# Reshaping an antibody interface against NlpE

The target was the copper resistance protein NlpE from Flavobacteriaceae: MKKLIILCLLLNGLTSCAQDLKCADFKNGTFMTPGNSNFPYQGTIIRKNGKQIEWSTQSSDTTQINIKYLDDCNYVLTYDTELNELDELEKLINDSGGMRVKVLEIKGDTLFYNGLLQNDTLRFEQPGLMIKVN

The starting binder was an antibody Fv: VH: QVQLVESGGGVVQPGRSLRLSCAASGFKISDHIMHWVRQAPGKGLEWVAVMNLQGDSTDYVDSVKGRFTISRDNSKNTLYLQMNRLRAEDTAVYYCARETQMKLLPPGSGYLQTIDVWGQGTTVTVSS VL: DIQMTQSPSSLSASVGDRVTITCRASQGIQIYLGWYQQKPGKAPKRLIYAGIVLHSGVPSRFSGSGSGTEFTLTISSVQPEDFVTYYCLQTYNDRWTFGGGTKVEIK

Predicted starting complex, target first:
């Protein structure tokens, strides 16, 4: 046990990823999302000081997002209106109070979450993941 | 202005081939996932084929799989549908359709697909 | 493949009537549903996406509702130009399927 722990830390010492990350470790940094059947493009996410900038391999256009943390593992995302002209779906999301994100678990460098869009007339859940790169 | 214009339709006998073209203007065809949709006379819309953004993955409705091939030429900004071994049931108006992604919030994995641009259609009639 | 059952296949209405068209999916598709309008001899036009979001420039008499397996397109007060055909489209997976269509006819 001790030898394996020491070897694991030495092999992973440069990444510091030998232990599982915590929700707070996903509040700032660079992250990536893999494509899936509904969106086959890889995404890049940069978080800093309650702001999120993201883009995908589909387009170099960036999306500006505000993050309101309820705690480290629960937060609300809204589209920034000062830098973006919002489309109808983005307006609906903001008018509904934003996408509510709950971290479900963290495995290694990967955060698994559920996004919830809800108002009086709809409920939409969007599970997903993101991987810490830096 | 964004536009899709189909061509290459016509009247052909069963067993013959046709190649449909869809010329895109106002955007780069390689920047979007592209579809073919058809509508038989007096019938509803039927999805036919899709090509992914990279152009290296395709899928087809079962009734045309193995007979139809979707392709594109980025230098000509044109999508194609090669239709081989045509049958009477392939008689339809064929539409080229551009997919766009309506971004859902985040992180980056929540997009809704929709068709935002349709071509005018080109008619294929398969009759003896 | 996901089957989309659209009903009714046709209906008759007078100008000013409220019209309701439904689509039912054979499995849950969340909000991955669009509504399209097609005039005779023309290509379809997008009305609604995400089940409920009205596309820019579409008249406010059109509305969408539903999520999961059952979706509704409503025209609150049918106008003369609305007597055309409507289709739903699921985009939950890569193999898209349209509903069978609903022709709205003048009574």
């Amino acid at each position: 046990m001790k030898k394996l722990i020491i070897l694991c830390l030495l092999l992973n010492g440069l990444t510091s990823c030998a232990q599982d990350l915590k929700c707070a470790d996903f509040k700032n940094g660079t992250f990536m999302t893999p494509g899936n059947s509904n969106f086959p493009y890889q995404g890049t996410i940069i978080r800093k000081n309650g702001k999120q900038i993201e883009w995908s391999t589909q387009s170099s256009d960036t999306t500006q997002i505000n993050i309101k943390y309820l705690d480290d593992c629960n937060y609300v995302l809204t589209y920034d209106t000062e830098l973006n002209e919002l489309d109808e779906l983005e307006k609906l999301i903001n008018d509904s109070g934003g996408m509510r994100v709950k971290v479900l678990e963290i495995k290694g460098d990967t955060l698994f979450y559920n996004g919830l869009l809800q108002n009086d007339t709809l409920r939409f859940e969007q599970p997903g993941l993101m991987i810490k790169v830096n | 202005q964004v536009q899709l214009v189909e061509s290459g339709g016509g009247v052909v006998q069963p067993g013959r081939s046709l190649r449909l073209s869809c010329a895109a203007s106002g955007f780069k065809i390689s920047d979007h996932i592209m579809h073919w949709v058809r509508q038989a006379p007096g019938k509803g819309l039927e999805w036919v084929a899709v090509m992914n953004l990279q152009g290296d993955s395709t899928d087809y409705v079962d009734s045309v799989k193995g007979r139809f091939t979707i392709s594109r030429d980025n230098s000509k900004n044109t999508l194609y549908l090669q239709m081989n071994r045509l049958r009477a049931e392939d008689t339809a108006v064929y539409y080229c359709a551009r997919e766009t992604q309506m971004k859902l919030l985040p992180p980056g994995s929540g997009y809704l697909q929709t068709i935002d641009v349709w071509g005018q259609g080109t008619t294929v009639t398969v009759s003896s | 493949d996901i089957q989309m059952t659209q009903s009714p296949s046709s209906l008759s209405a007078s100008v000013g009537d409220r019209v309701t068209i439904t689509c039912r999916a054979s499995q849950g598709i969340q909000i991955y549903l669009g509504w399209y309008q097609q005039k005779p001899g023309k290509a379809p036009k997008r009305l609604i996406y995400a089940g409920i979001v009205l596309h820019s420039g579409v008249p406010s008499r059109f509305s969408g509702s539903g999520s999961g397996t059952e979706f509704t397109l409503t025209i609150s007060s049918v106008q003369p130009e609305d007597f055309v055909t409507y289709y739903c489209l699921q985009t939950y997976n890569d193999r898209w399927t349209f509903g069978g269509g609903t022709k709205v006819e003048i009574k």

In the starting model, the heavy-chain CDR-H3 loop lay across target strands bearing Ile45, Glu54, Leu77, Met99 and Tyr113, and also met the target's loop residue Phe39. The light chain covered target Phe124 and a helix carrying Glu88 and Leu89. Numbering is sequential along each chain.

All structures and effects on binding here are a prediction model's presumably reasonable guesses, and none was measured. Each variant was compared with its parent, the best design up to that point.

## 1. Heavy-chain N52L, L105P, P107F and L112I

Predicted affinity rose with these substitutions, and the variant became the parent. Heavy-chain Leu105 had touched target Leu77, Tyr79, Ile93 and Met99, whereas proline kept only Met99. Heavy-chain Phe107 retained target Ile45, left Tyr113 and Met130, and moved its backbone hydrogen bond from Tyr113 to Glu54. Neither heavy-chain Leu52 nor Ile112 made a consistent contact. Relocating a proline may have favored a better loop shape, though no substitution could be credited alone.

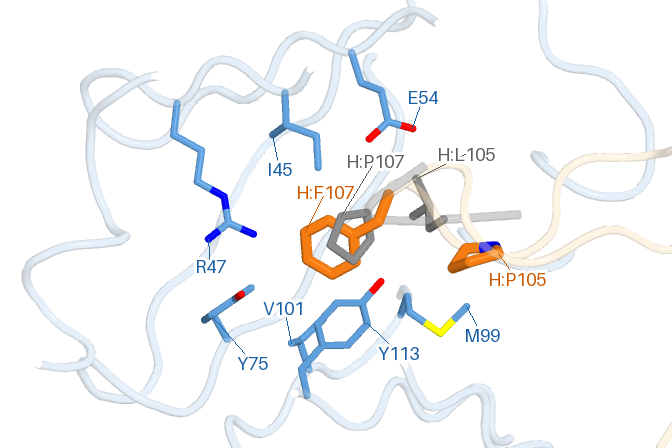
Heavy-chain P107F and L105P near target Ile45, Glu54, Met99 and Tyr113, with old side chains gray, new ones orange and target residues blue. Only one of the repeated predictions is pictured each time, with dashes for its possible hydrogen bonds; only those that persist from model to model count as bonds in the text.

## 2. Light-chain Y49L and S56G

This pair was predicted to bind worse and was dropped. Light-chain Tyr49, a framework residue, had rested against target Glu88 and Leu89 and hydrogen-bonded to Glu88; leucine engaged neither. Light-chain Gly56 preserved a backbone bond to Glu88 but lost the one from serine's side chain. Removing hydroxyl donors probably left that carboxylate less well satisfied.

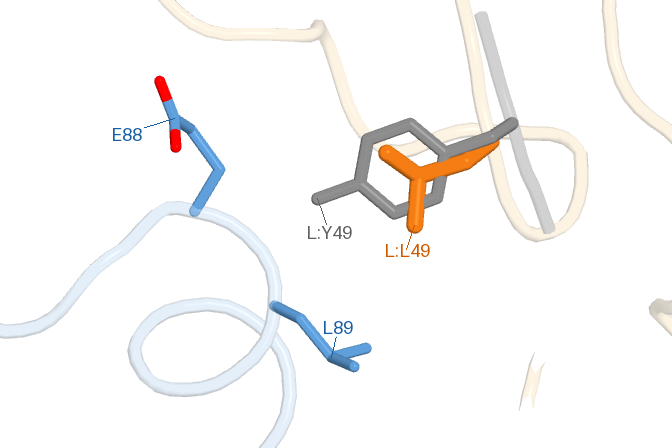
Light-chain Y49L beside target Glu88 and Leu89.

## 3. Heavy-chain G108L and light-chain Y49F

The variant was inferior by the score, so the parent stayed. Heavy-chain Leu108 reached target Gly43, where glycine had lacked a stable partner. Light-chain Phe49 still lay against target Glu88 but lost the hydrogen bond and the Leu89 contact. This again suggested a role for the hydroxyl, although replacing a flexible glycine could also have strained CDR-H3.

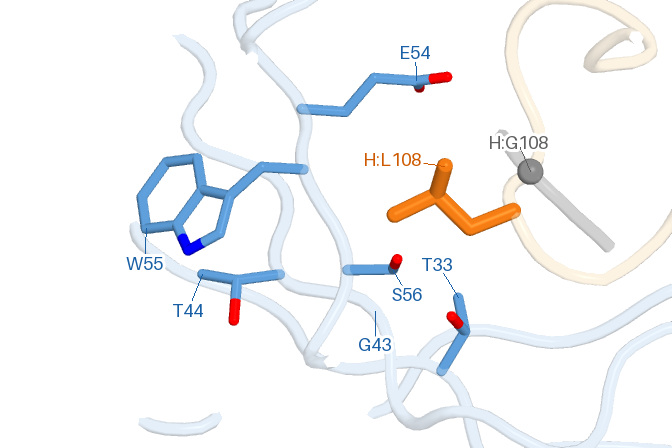
Heavy-chain G108L with target Thr33, Gly43 and Glu54.

## 4. Heavy-chain F107R and Q113Y

Together these were predicted to be harmless but offered no gain, and were not kept. Heavy-chain Arg107 gave up target Ile45, held the backbone bond to Glu54, lay along Glu54 and Trp55, and added hydrogen bonds to Thr33 and Thr63. Heavy-chain Tyr113 pressed closer to target Asn38 than glutamine had. Losses elsewhere may have offset this: heavy-chain Gln101 lost its bond to target Asn38, and heavy-chain Leu104 left target Leu89.

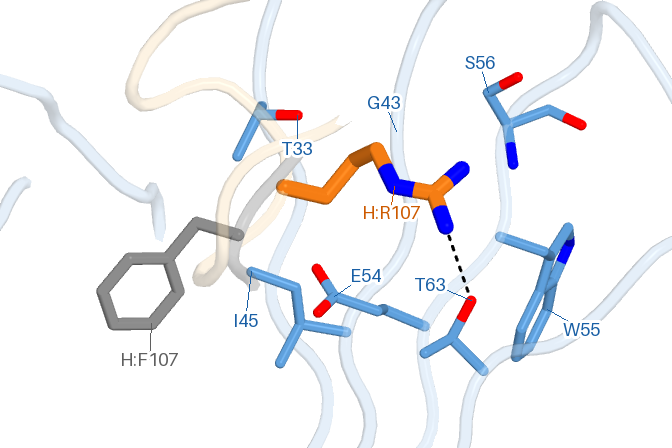
Heavy-chain F107R among target Thr33, Glu54, Trp55 and Thr63.

## 5. Heavy-chain Q101V and M102Y

The pair was predicted to be helpful and was carried forward. Heavy-chain Val101 exchanged glutamine's hydrogen bond to the target Asn38 backbone for contact with Phe39. Heavy-chain Tyr102 only grazed target Asp87 and Leu89, whereas methionine had sat against Asp87. A compact nonpolar side chain beside an aromatic ring plausibly outweighed a hydrogen bond that water could replace, but valine's contribution was not isolated.

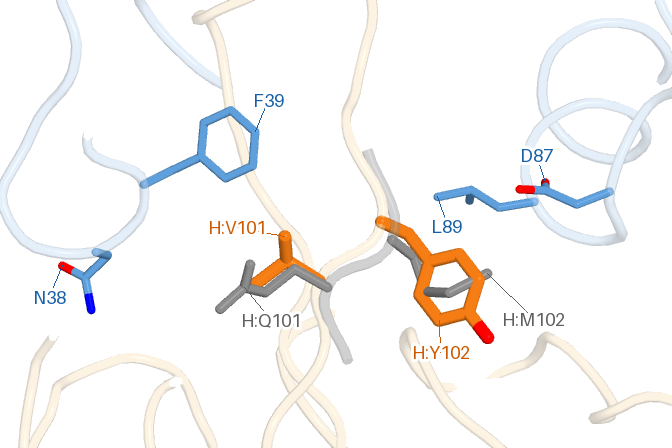
Heavy-chain Q101V and M102Y with target Asn38, Phe39, Asp87 and Leu89.

## 6. Heavy-chain S57K and K103A

Superior by the score, this variant became the next parent. Heavy-chain Lys103 had originally formed a salt bridge with target Glu54, but by now only brushed Tyr79 and Leu89. Alanine, still just reaching Tyr79, may have removed a poorly paired charge. Heavy-chain Lys57 skimmed target Ser37, where serine had made no contact. Elsewhere, heavy-chain Ile33 shifted from target Asn38 to Phe39, heavy-chain Gln113 joined it there, and heavy-chain Phe107 reached target Tyr41, so the benefit may have been indirect.

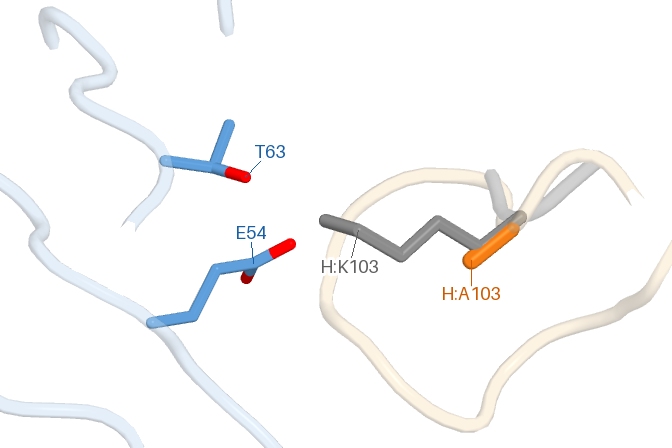
Heavy-chain K103A with target Glu54 and Thr63.

## 7. Heavy-chain I33V and Q54G

Predicted affinity fell sharply, and the parent was retained. Heavy-chain Val33, one carbon smaller than isoleucine, lost target Phe39 and only grazed Asn38. Heavy-chain Gly54 gave up glutamine's faint contacts with target Ser37 and Pro40. Heavy-chain Gln113 also left Phe39, suggesting that small deletions of side-chain bulk had loosened the cluster around this ring.

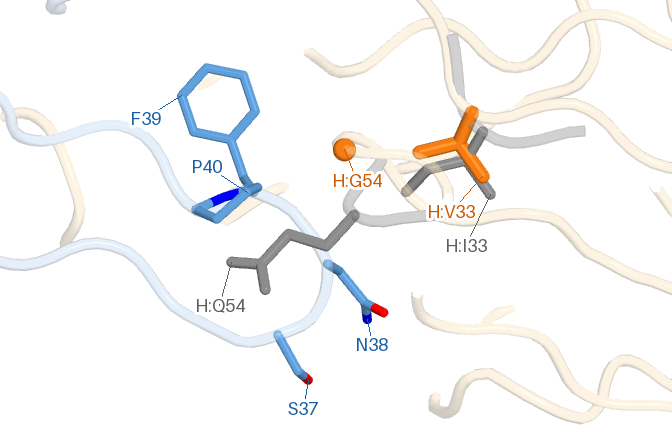
Heavy-chain I33V and Q54G beside target Ser37, Asn38, Phe39 and Pro40.

## 8. Heavy-chain L104F and F107M

These substitutions were predicted to be harmful together and were set aside. Heavy-chain Phe104 added target Leu89 and Ile93 to leucine's contacts with Met99 and Phe124. Heavy-chain Met107 kept the backbone bond to target Glu54 and added one to Thr33, but traded Tyr41 and Gly43 for Ile45 and Trp55. Meanwhile, heavy-chain Ile33 and Gln113 both lost target Phe39. Extra packing in one area apparently came at a cost in another.

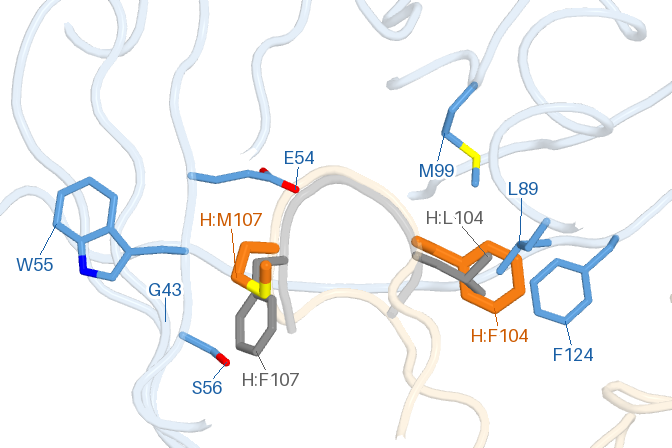
Heavy-chain F107M and L104F with target Glu54, Trp55, Leu89, Met99 and Phe124.

## 9. Heavy-chain V101T, P106E and G108L, and light-chain Q30F

The variant was far inferior by the score and was discarded. It could not be placed reliably on the target, so its contacts were unknown. In the parent, heavy-chain Pro106 had nestled among target Leu77, Val101, Tyr113 and Met130, a hydrophobic patch likely to disfavor glutamate. The other changes could also have mattered: heavy-chain Val101 had met target Phe39, heavy-chain Gly108 had skimmed target Thr33, and light-chain Gln30 had touched target Phe124 and bonded to the Glu125 backbone.

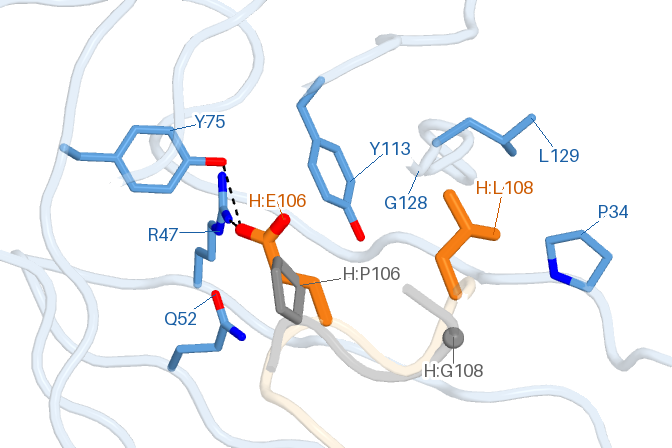
Heavy-chain P106E and G108L with target Pro34, Arg47, Gln52 and Tyr113.

## 10. Heavy-chain I33V and light-chain Y32Q

This combination was predicted to bind much worse, leaving the parent in place. Heavy-chain Val33 again failed to reach target Phe39. Light-chain Tyr32 had lain against target Phe124 and hydrogen-bonded to Gln126, and glutamine did neither. Packing was thus weakened at both target phenylalanines, which probably accounted for the size of the drop.

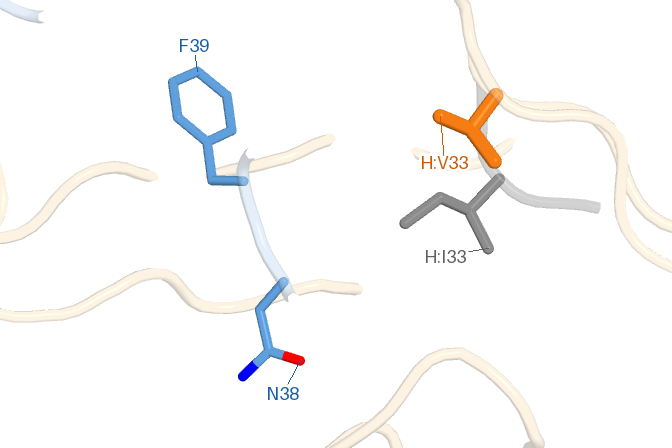
Heavy-chain I33V beside target Asn38 and Phe39.

## 11. Heavy-chain L52H and Y111L

A large fall in predicted affinity ruled this pair out. Heavy-chain Leu52 had by now settled against target Asn38, while the more polar histidine only brushed Ser37 and Asn38. Heavy-chain Leu111 still touched target Phe39, as tyrosine had. These direct contacts hardly explained so large an effect, although target Phe39 also lost heavy-chain Gln113, and target Tyr41 lost heavy-chain Phe107.

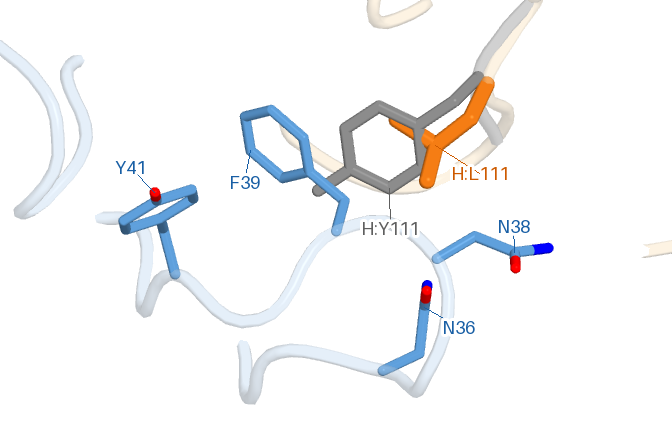
Heavy-chain Y111L with target Asn36, Asn38, Phe39 and Tyr41.

## 12. Heavy-chain Q54G and light-chain N93S

The pair was predicted to be very harmful and was not adopted. Local changes were small: heavy-chain Gly54 lost glancing contacts with target Ser37 and Pro40, and light-chain Ser93 gained one with target Asn38. Farther away, heavy-chain Ile33, Pro106 and Phe107 lost target Phe39, Val101 and Tyr41, respectively. Glycine may have let CDR-H2 rearrange and shift the binder's overall fit.

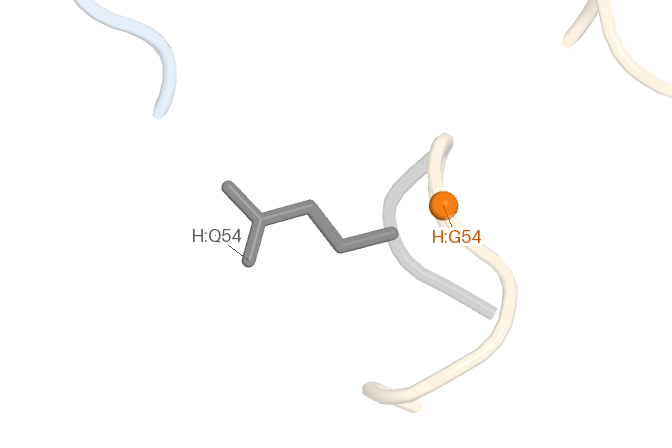
Heavy-chain Q54G, with the parent overlaid on the new pose and no target residue near enough to draw.

## 13. Heavy-chain Q54V and F107A, and light-chain Y32Q and H55A

Predicted affinity fell steeply, so none of these was kept. Heavy-chain Ala107 made backbone bonds to target Thr33 and Glu54 but lost the ring's contacts with Tyr41, Gly43 and Ser56. Light-chain Gln32 again lost target Phe124 and Gln126. Heavy-chain Val54 lacked glutamine's faint contacts, while light-chain Ala55 grazed target Glu88 much as histidine had. Losing the well-packed phenylalanine and tyrosine rings was a likely cause.

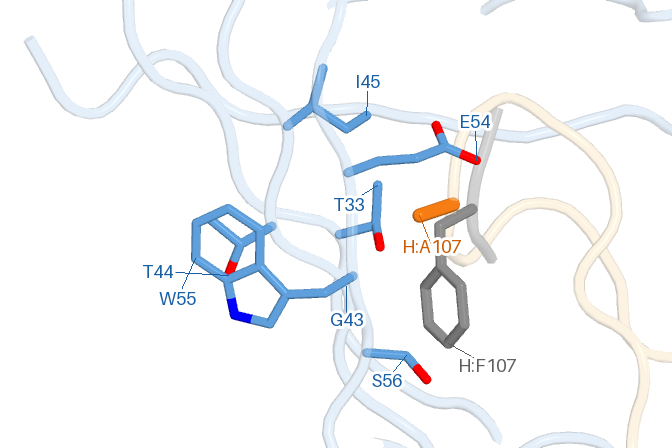
Heavy-chain F107A with target Thr33, Gly43, Glu54 and Ser56.

## 14. Heavy-chain V101P and F107L

This variant was predicted to bind worse, and the parent stood. Heavy-chain Pro101 met target Tyr41 and Gln58 instead of Phe39. Heavy-chain Leu107 kept the backbone bond to target Glu54 and gained Phe39, Ile45 and Trp55, but lost Tyr41. Heavy-chain Ile33 and Gln113 also left target Phe39, whose new partners seemingly did not make up for the old ones.

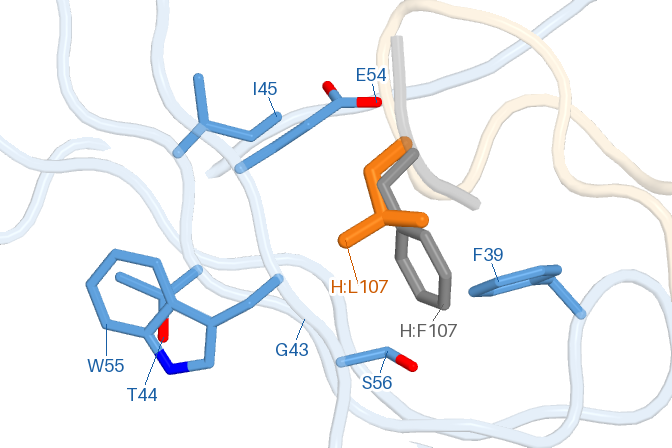
Heavy-chain F107L among target Phe39, Ile45, Glu54 and Trp55.

## What the predictions favored

The best design was variant 6, far superior to the start by the score and with a confidently modelled interface. It carried heavy-chain N52L, S57K, Q101V, M102Y, K103A, L105P, P107F and L112I, with an unchanged light chain.

Its sequence was: VH: QVQLVESGGGVVQPGRSLRLSCAASGFKISDHIMHWVRQAPGKGLEWVAVMLLQGDKTDYVDSVKGRFTISRDNSKNTLYLQMNRLRAEDTAVYYCARETVYALPPFGSGYIQTIDVWGQGTTVTVSS VL: DIQMTQSPSSLSASVGDRVTITCRASQGIQIYLGWYQQKPGKAPKRLIYAGIVLHSGVPSRFSGSGSGTEFTLTISSVQPEDFVTYYCLQTYNDRWTFGGGTKVEIK

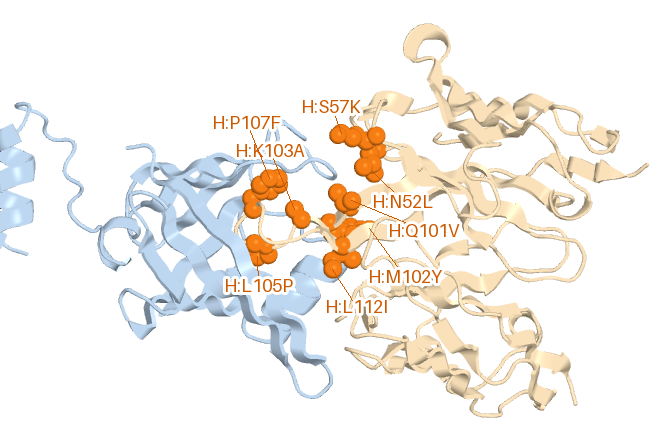
The final complex, with the target pale blue, the binder pale orange and side chains that differ from the start as orange spheres.

Because substitutions always came in groups, preferences at single positions remained inferences. The predictions favored surrounding target Phe39 with nonpolar heavy-chain Ile33 and Val101, aromatic Tyr111 and neighboring Gln113. They also favored heavy-chain Leu104, Pro105 and Pro106 over the hydrophobic surface around target Met99 and Leu77, with a small, uncharged residue at heavy-chain position 103. Heavy-chain Phe107 combined ring packing with a backbone bond to target Glu54; arginine was tolerated there in an earlier parent, while variants with methionine, leucine or alanine fared worse.

On the light chain, the predictions favored aromatic Tyr32 against target Phe124, and the hydroxyls of light-chain Tyr49 and Ser56 facing target Glu88. They disfavored variants that removed those groups, shortened heavy-chain Ile33, replaced heavy-chain Gln54, enlarged heavy-chain Gly108 or put a charge at heavy-chain position 106. Added contacts elsewhere did not raise predicted affinity when the packing around target Phe39 came apart.